# Fitting a minibinder to Ten1

The surface this binder covers on Ten1, a CST complex subunit from Teratosphaeriaceae, takes in an N-terminal loop, strands bearing both charged and hydrophobic side chains, and a further loop leading into a helix. The binder is a 66-residue miniprotein that lays its second and third helices across this surface.

Target sequence: MPEPSRLVKLGQLHQIDKGSKVRFLACVHNYDGQTARLTLKDRYPATSPGTPTAIVSIHGVIDGMNHELLETGAWLNVMGYVRSSPPDLVTSKPNRSKTARLTYIEATMIWSAGAIKLDVYQAAVTSLQETATIEPPD

Starting binder: SKEKEEDKLIKEIVKKAKEEIKKKSPDDDIALKLKVADKYVRKLPKYSEKFIEKLEKKFWEVFFQN

Backbone model:
């Protein structure tokens, strides 16, 4: 049974159960070609070590991706599954802060967000979430 | 082909959603666009995961790209 993605903000991924399908907007901060993983954040530039961050595996979609989507500063729509972090990420602890919200995503589709007005779009996402359910999704 | 039939159906669904948005608000209303797109995706009969993903992408392309 296919499920539609949950439209969320990157900073909300920490609260979402593993195995859930999500869609969110994010900005590329780094691409590691050896692991085929993007480091995405919810803002650009990001100056805080606590900035919500997603590590996104693009292994399953890389054949269809335009090289421009991998460039630092690119804004992307990411659709994929929340997964447990792979072992090589578990040994990497950049700081002691609990505000670092690092979530691992297995991407199933990625495309450019284009020149969308980020603040307006994210406010609309919040509005949708607030009106989408009288019954909580959990 | 099945892919061509699916693409045609996706275009029809997005067109119908666009007409609904235009009827409710002729102005650019991002929140309405997200709400309507979410409604159409969730009302579909059982379709493949790839069909749903293509539909969501197509909604983005039509609603938020020029």

None of these binders has been made or tested, so every structure and outcome here is computed. Each step applies one or more swaps to the reference, meaning the best design so far. Swaps are always in the binder, and residues of Ten1 are marked as the target's.

## The binder's loop and its flanking helices

Step 1. Is the Y47R variant a stronger binder than the starting design?

Prediction: Yes, stronger. Loop position 47 only grazes target P2, whether it holds tyrosine or arginine, so its own contacts do not explain the gain. Elsewhere, binder E56 adds a hydrogen bond to the backbone of target S5, which may contribute. Y47R enters the reference.

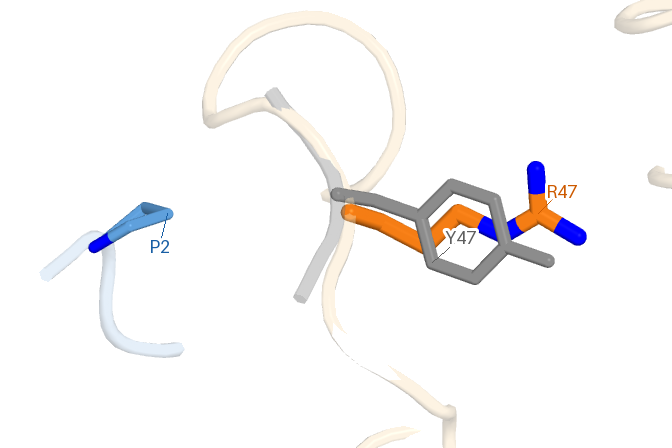
Y47R beside target P2, with the old side chain in gray, the new one in orange and the target in blue. Throughout, dashed lines are the polar contacts of just the one model drawn; the text counts only contacts that most of the models share.

Step 2. Does F64W weaken or strengthen binding to the target?

Prediction: It weakens binding. On helix 3, F64 rests against target I116, and tryptophan reaches target Y121 as well. The bulkier ring may fit less comfortably despite touching more of the surface. F64 stays.

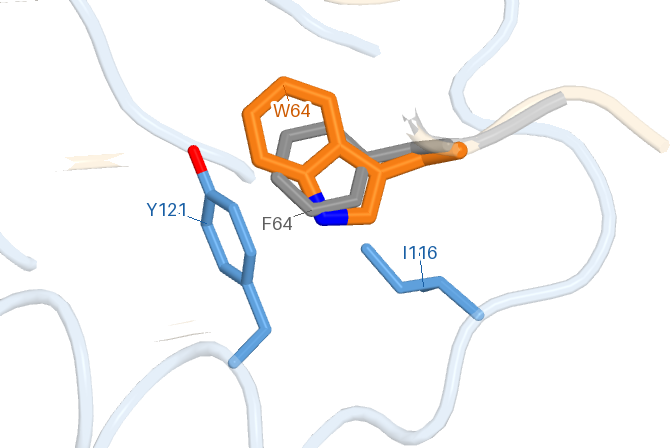
F64W with target I116 and Y121.

Step 3. Does V41P/E53T make this a weaker binder?

Prediction: Yes, much weaker. Proline keeps valine's contact with target P4, but it lacks a backbone amide hydrogen and may distort helix 2, where I30 loses target Y121 and A31 loses target A124. On helix 3, threonine still meets target M79 and M109 but gives up glutamate's salt bridge to target K21 and hydrogen bond to target T108. Either swap could be responsible, and both are dropped.

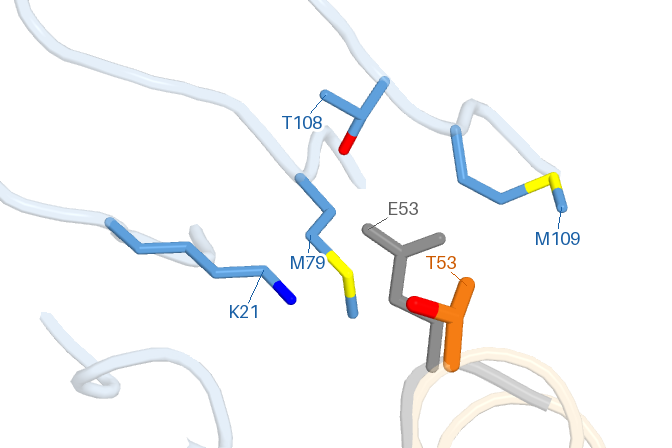
E53T among target K21, M79, T108 and M109.

Step 4. Does V36K/D38F/E49R strengthen binding?

Prediction: No, binding gets far weaker. The variant cannot be placed reliably on Ten1, so its contacts are unknown. In the reference, V36 on helix 2 has no lasting partner, D38 lies against target L128, and E49 on helix 3 forms a salt bridge with target K21 and a hydrogen bond with target Y81. Arginine might repel that lysine, although the swaps cannot be judged separately. None is kept.

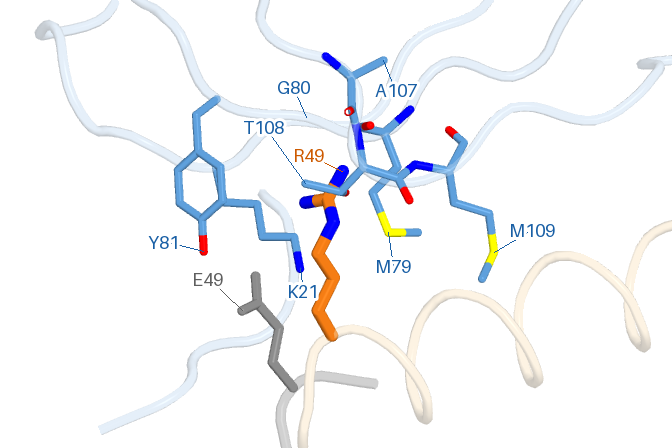
E49R laid onto the earlier design's pose, near target K21, M79, Y81 and M109.

## Helix 3 across the target's strands

Step 5. Would E56D help or hurt the interaction?

Prediction: It would hurt. From helix 3, E56 makes hydrogen bonds to target S5, including its backbone, and a salt bridge to target R23. Aspartate retains only the packing against target M79, and binder I52 also loses target P4. The charge is the same but the side chain is a carbon shorter, which suggests that reach matters here. E56 stays.

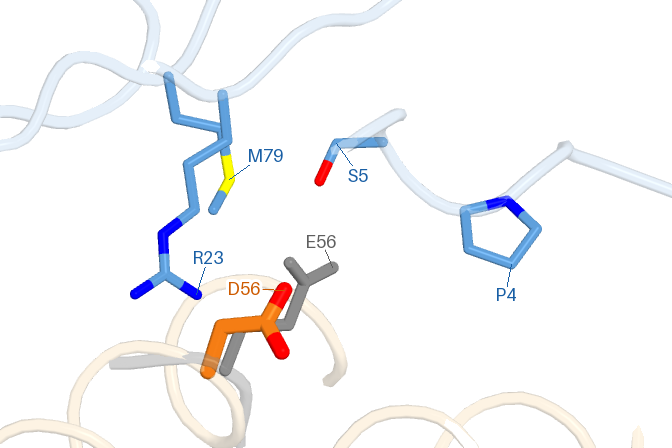
E56D with target P4, S5, R23 and M79.

Step 6. Is the S48E/K57Y/F64W variant a stronger binder than the reference?

Prediction: No, far weaker. Each position keeps its partners: loop residue 48 brushes target P2, while on helix 3 residue 57 meets target M109 and W111 and residue 64 meets target I116. However, binder E56 loses its bond to the backbone of target S5, and binder W60 loses target L25. The bulkier side chains may shift the helix. F64W is already unfavorable alone, but the others' share is unknown. The reference stands.

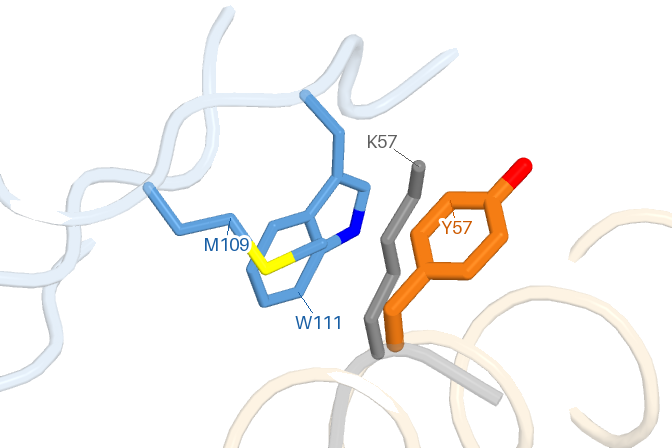
K57Y against target M109 and W111.

Step 7. Does I30M/R42E/E49Y weaken or strengthen binding?

Prediction: It weakens binding greatly. On helix 2, methionine preserves isoleucine's contacts with target V120, Y121 and A124, while R42E ends a faint contact with target A132. Tyrosine at 49 settles against target P2, abandoning the bonds to target K21 and Y81. Binder D38 also loses target L128, and E56 loses its backbone bond to target S5. The missing polar links are a plausible cause, though no swap is isolated. All are discarded.

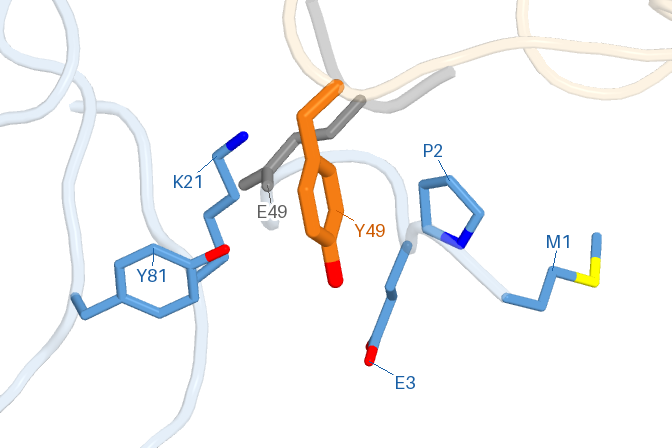
E49Y with target P2, K21 and Y81.

## The patch around target W111 and its surroundings

Step 8. Does W60F/Q65L make this a weaker binder?

Prediction: No, a stronger one. Both positions are on helix 3. Phenylalanine loses tryptophan's contact with target L25 but still sits among target N77, W111, A113, I116 and Y121. Leucine trades glutamine's hydrogen bond to the backbone of target S112 for light contact with target S112, A113 and G114. A smaller ring seems sufficient for this largely hydrophobic patch, but the contacts do not reveal which swap brings the gain. Both join the reference.

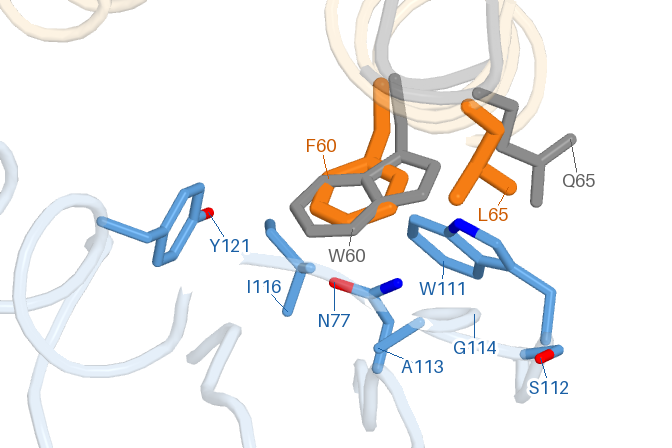
W60F/Q65L with target N77, W111, S112, A113, G114, I116 and Y121.

Step 9. Does I30M/I52Y/L65H strengthen binding?

Prediction: No, binding stays about the same. Methionine again covers target V120, Y121 and A124, and histidine skims the same loop as leucine. On helix 3, I52Y moves from target P2 and P4 to target E3 and P4. Binder R42 gains a hydrogen bond to the backbone of target S5, while E49 and E53 lose their packing against target K21. Gains and losses may cancel, and the reference is unchanged.

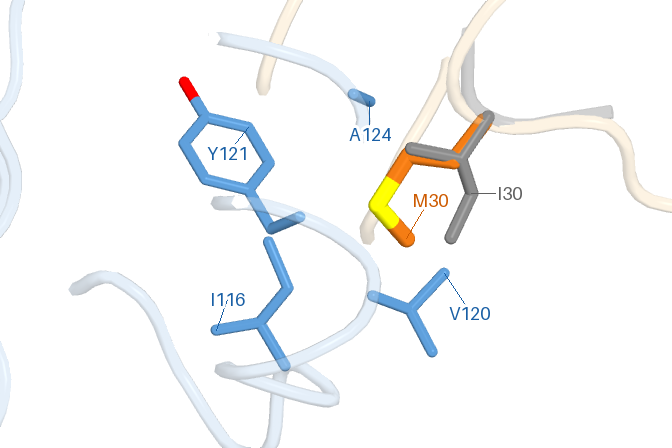
I30M near target I116, V120, Y121 and A124.

Step 10. Would E53N help or hurt the interaction?

Prediction: Neither, really. Asparagine replaces the salt bridge to target K21 with a hydrogen bond, drops the bond to target T108, and remains against target M79 and M109. Binder R42 again reaches the backbone of target S5. A negative charge at 53 therefore appears dispensable, perhaps because a polar link to the lysine survives. The reference keeps E53.

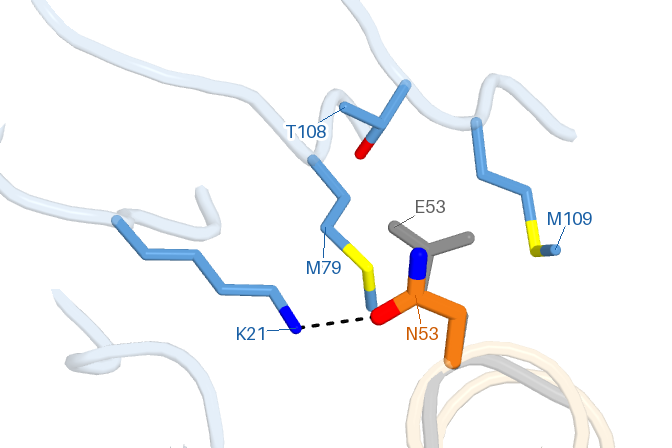
E53N with target K21, M79, T108 and M109.

## The target's helix and the neighboring strands

Step 11. Is the I30R/F60M variant a stronger binder than the reference?

Prediction: No, much weaker. Arginine at 30 holds target V120 but loses target Y121 and A124, and methionine at 60 keeps only target W111 and Y121. Along helix 2, A31, L34 and K35 also lose contacts with the target's helix. A charge on a hydrophobic surface and the removal of a flat ring could both be costly. Neither swap is kept.

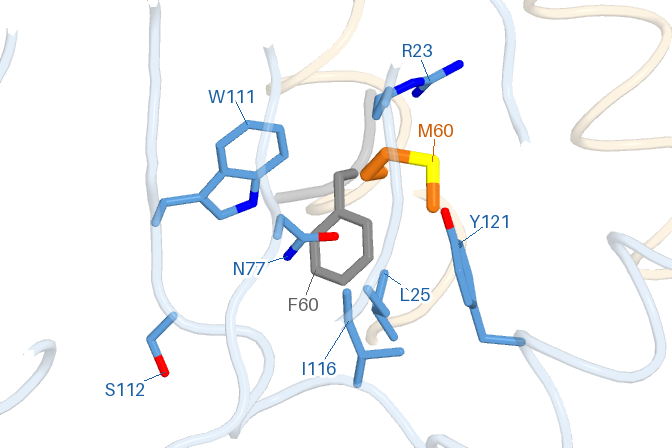
F60M among target N77, W111, I116 and Y121.

Step 12. Does A31E/K50N weaken or strengthen binding?

Prediction: Neither; it holds steady. On helix 2, A31E exchanges packing against target A124 for contact and a hydrogen bond with target S127, and binder I30 also loses target A124. On helix 3, K50 has no steady partner, and asparagine only brushes target M109. These positions seem to accept polar side chains, but the reference stays as it is.

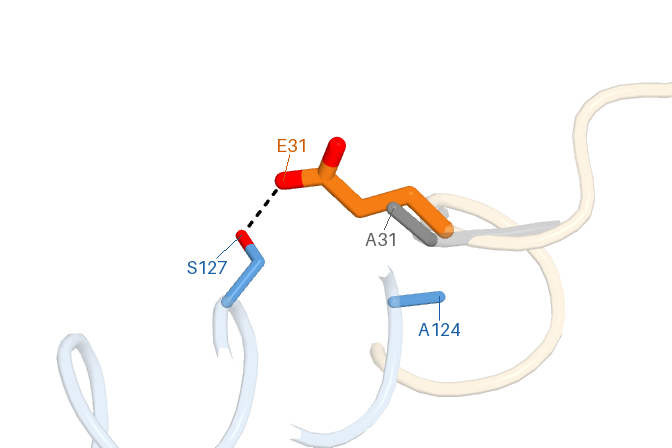
A31E beside target A124 and S127.

Step 13. Does K46R/F60I make this a weaker binder?

Prediction: Yes, far weaker. In the loop, arginine touches target M1 more lightly than lysine does. Isoleucine at 60 meets target R23 and W111 but leaves target N77, A113, I116 and Y121. Binder L65 picks up target A113 and I116, while binder I30 loses target Y121. A short, branched side chain probably cannot span the patch as a ring does, though K46R may contribute. Both are dropped.

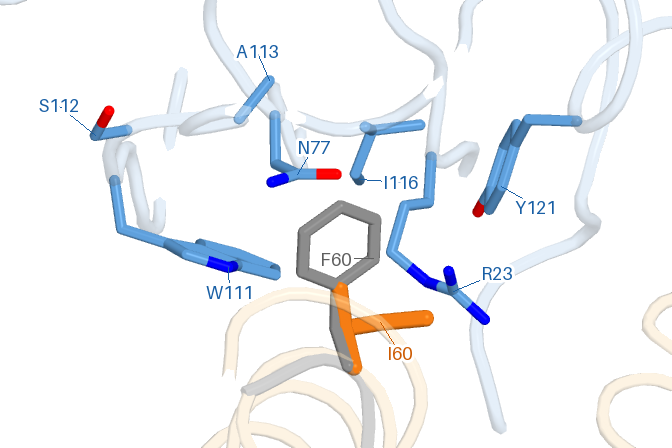
F60I with target R23, N77, W111, A113, I116 and Y121.

## Along helix 3

Step 14. Does K54R strengthen binding?

Prediction: No, binding is about the same. Lysine and arginine carry the same charge, and each just grazes target M109, so the interface probably senses little difference. K54 stays.

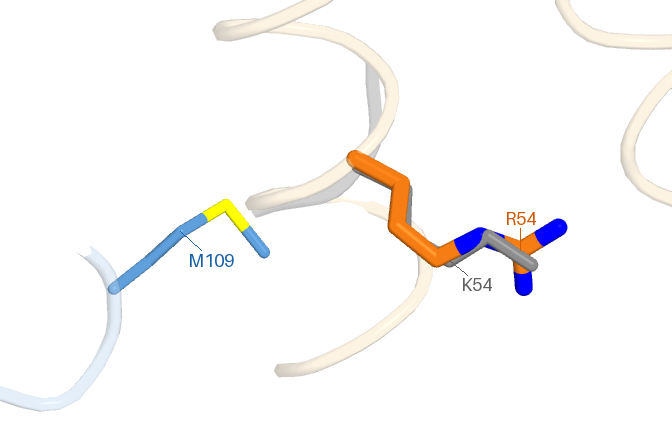
K54R beside target M109.

Step 15. Would F60H help or hurt the interaction?

Prediction: It would hurt badly. Histidine stays against target N77 and W111 and adds a hydrogen bond to that asparagine, but it loses target A113, I116 and Y121. This swap stands alone, so the loss traces to position 60. A smaller, more polar ring apparently gives up more in hydrophobic packing than its new bond repays. The reference keeps F60.

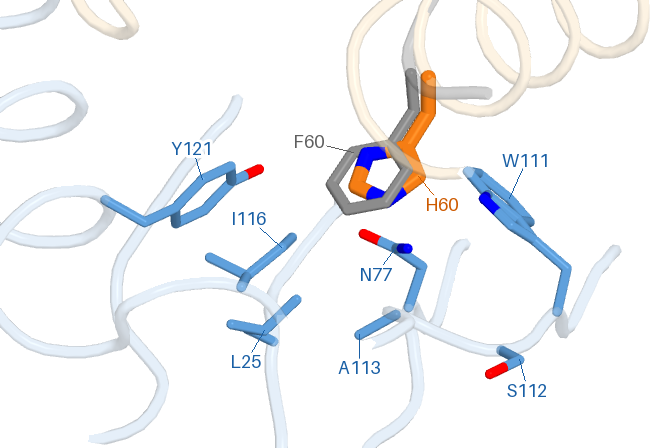
F60H among target N77, W111, A113, I116 and Y121.

Step 16. Is the I52L/E53N/F60Y variant a stronger binder than the reference?

Prediction: Yes, stronger. Tyrosine loses target I116 but keeps target N77, W111, A113 and Y121, adding a hydrogen bond to the backbone of target A113. Leucine at 52 retains target P2 and exchanges target P4 for target E3. N53 again trades the salt bridge to target K21 for a hydrogen bond, and binder R42 bonds to the backbone of target S5. Binder K35 and E49 lose packing against target T131 and K21, respectively. Since E53N alone changes little, the gain may come from F60Y, I52L or the combination. All three are kept.

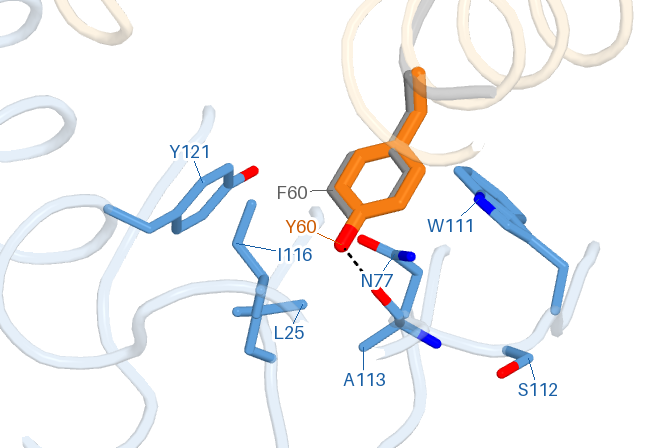
F60Y with target N77, W111, A113, I116 and Y121.

## The whole interface

The best design comes from step 16 and carries Y47R/I52L/E53N/W60Y/Q65L. It is predicted to bind far better than the starting design, with a confidently modelled interface.

Its sequence: SKEKEEDKLIKEIVKKAKEEIKKKSPDDDIALKLKVADKYVRKLPKRSEKFLNKLEKKFYEVFFLN

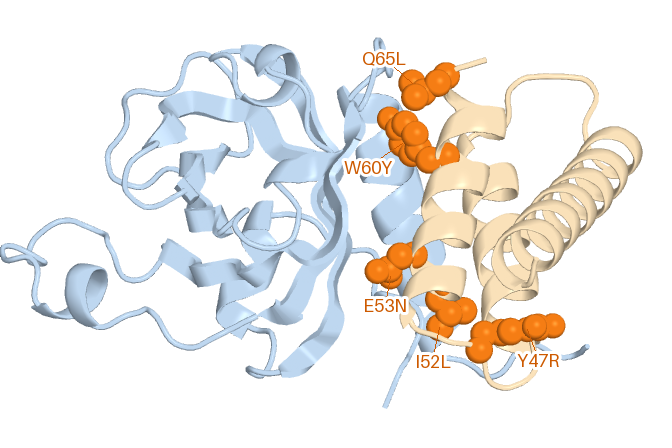
The whole final complex, with Ten1 in pale blue, the binder in pale orange and side chains that differ from the start as orange spheres.

The predictions favor a large, mostly nonpolar ring at binder position 60, against target W111 and Y121. Phenylalanine and tyrosine appear in the best designs, whereas histidine fares poorly, as do the variants carrying methionine or isoleucine. At 64, phenylalanine is preferred to tryptophan. On helix 2, hydrophobic I30 and L34 cover the target's helix, and in the loop, arginine is favored over tyrosine at 47 for reasons that remain unclear.

On the polar side, the predictions favor glutamate at 56, long enough to reach target S5 and R23, and glutamate at 49, facing target K21 and Y81. Position 53 accepts glutamate or asparagine, both of which bond to target K21. The predictions argue against shortening E56 and, less firmly because these swaps come in groups, against proline within helix 2, arginine at 30 or replacing E49.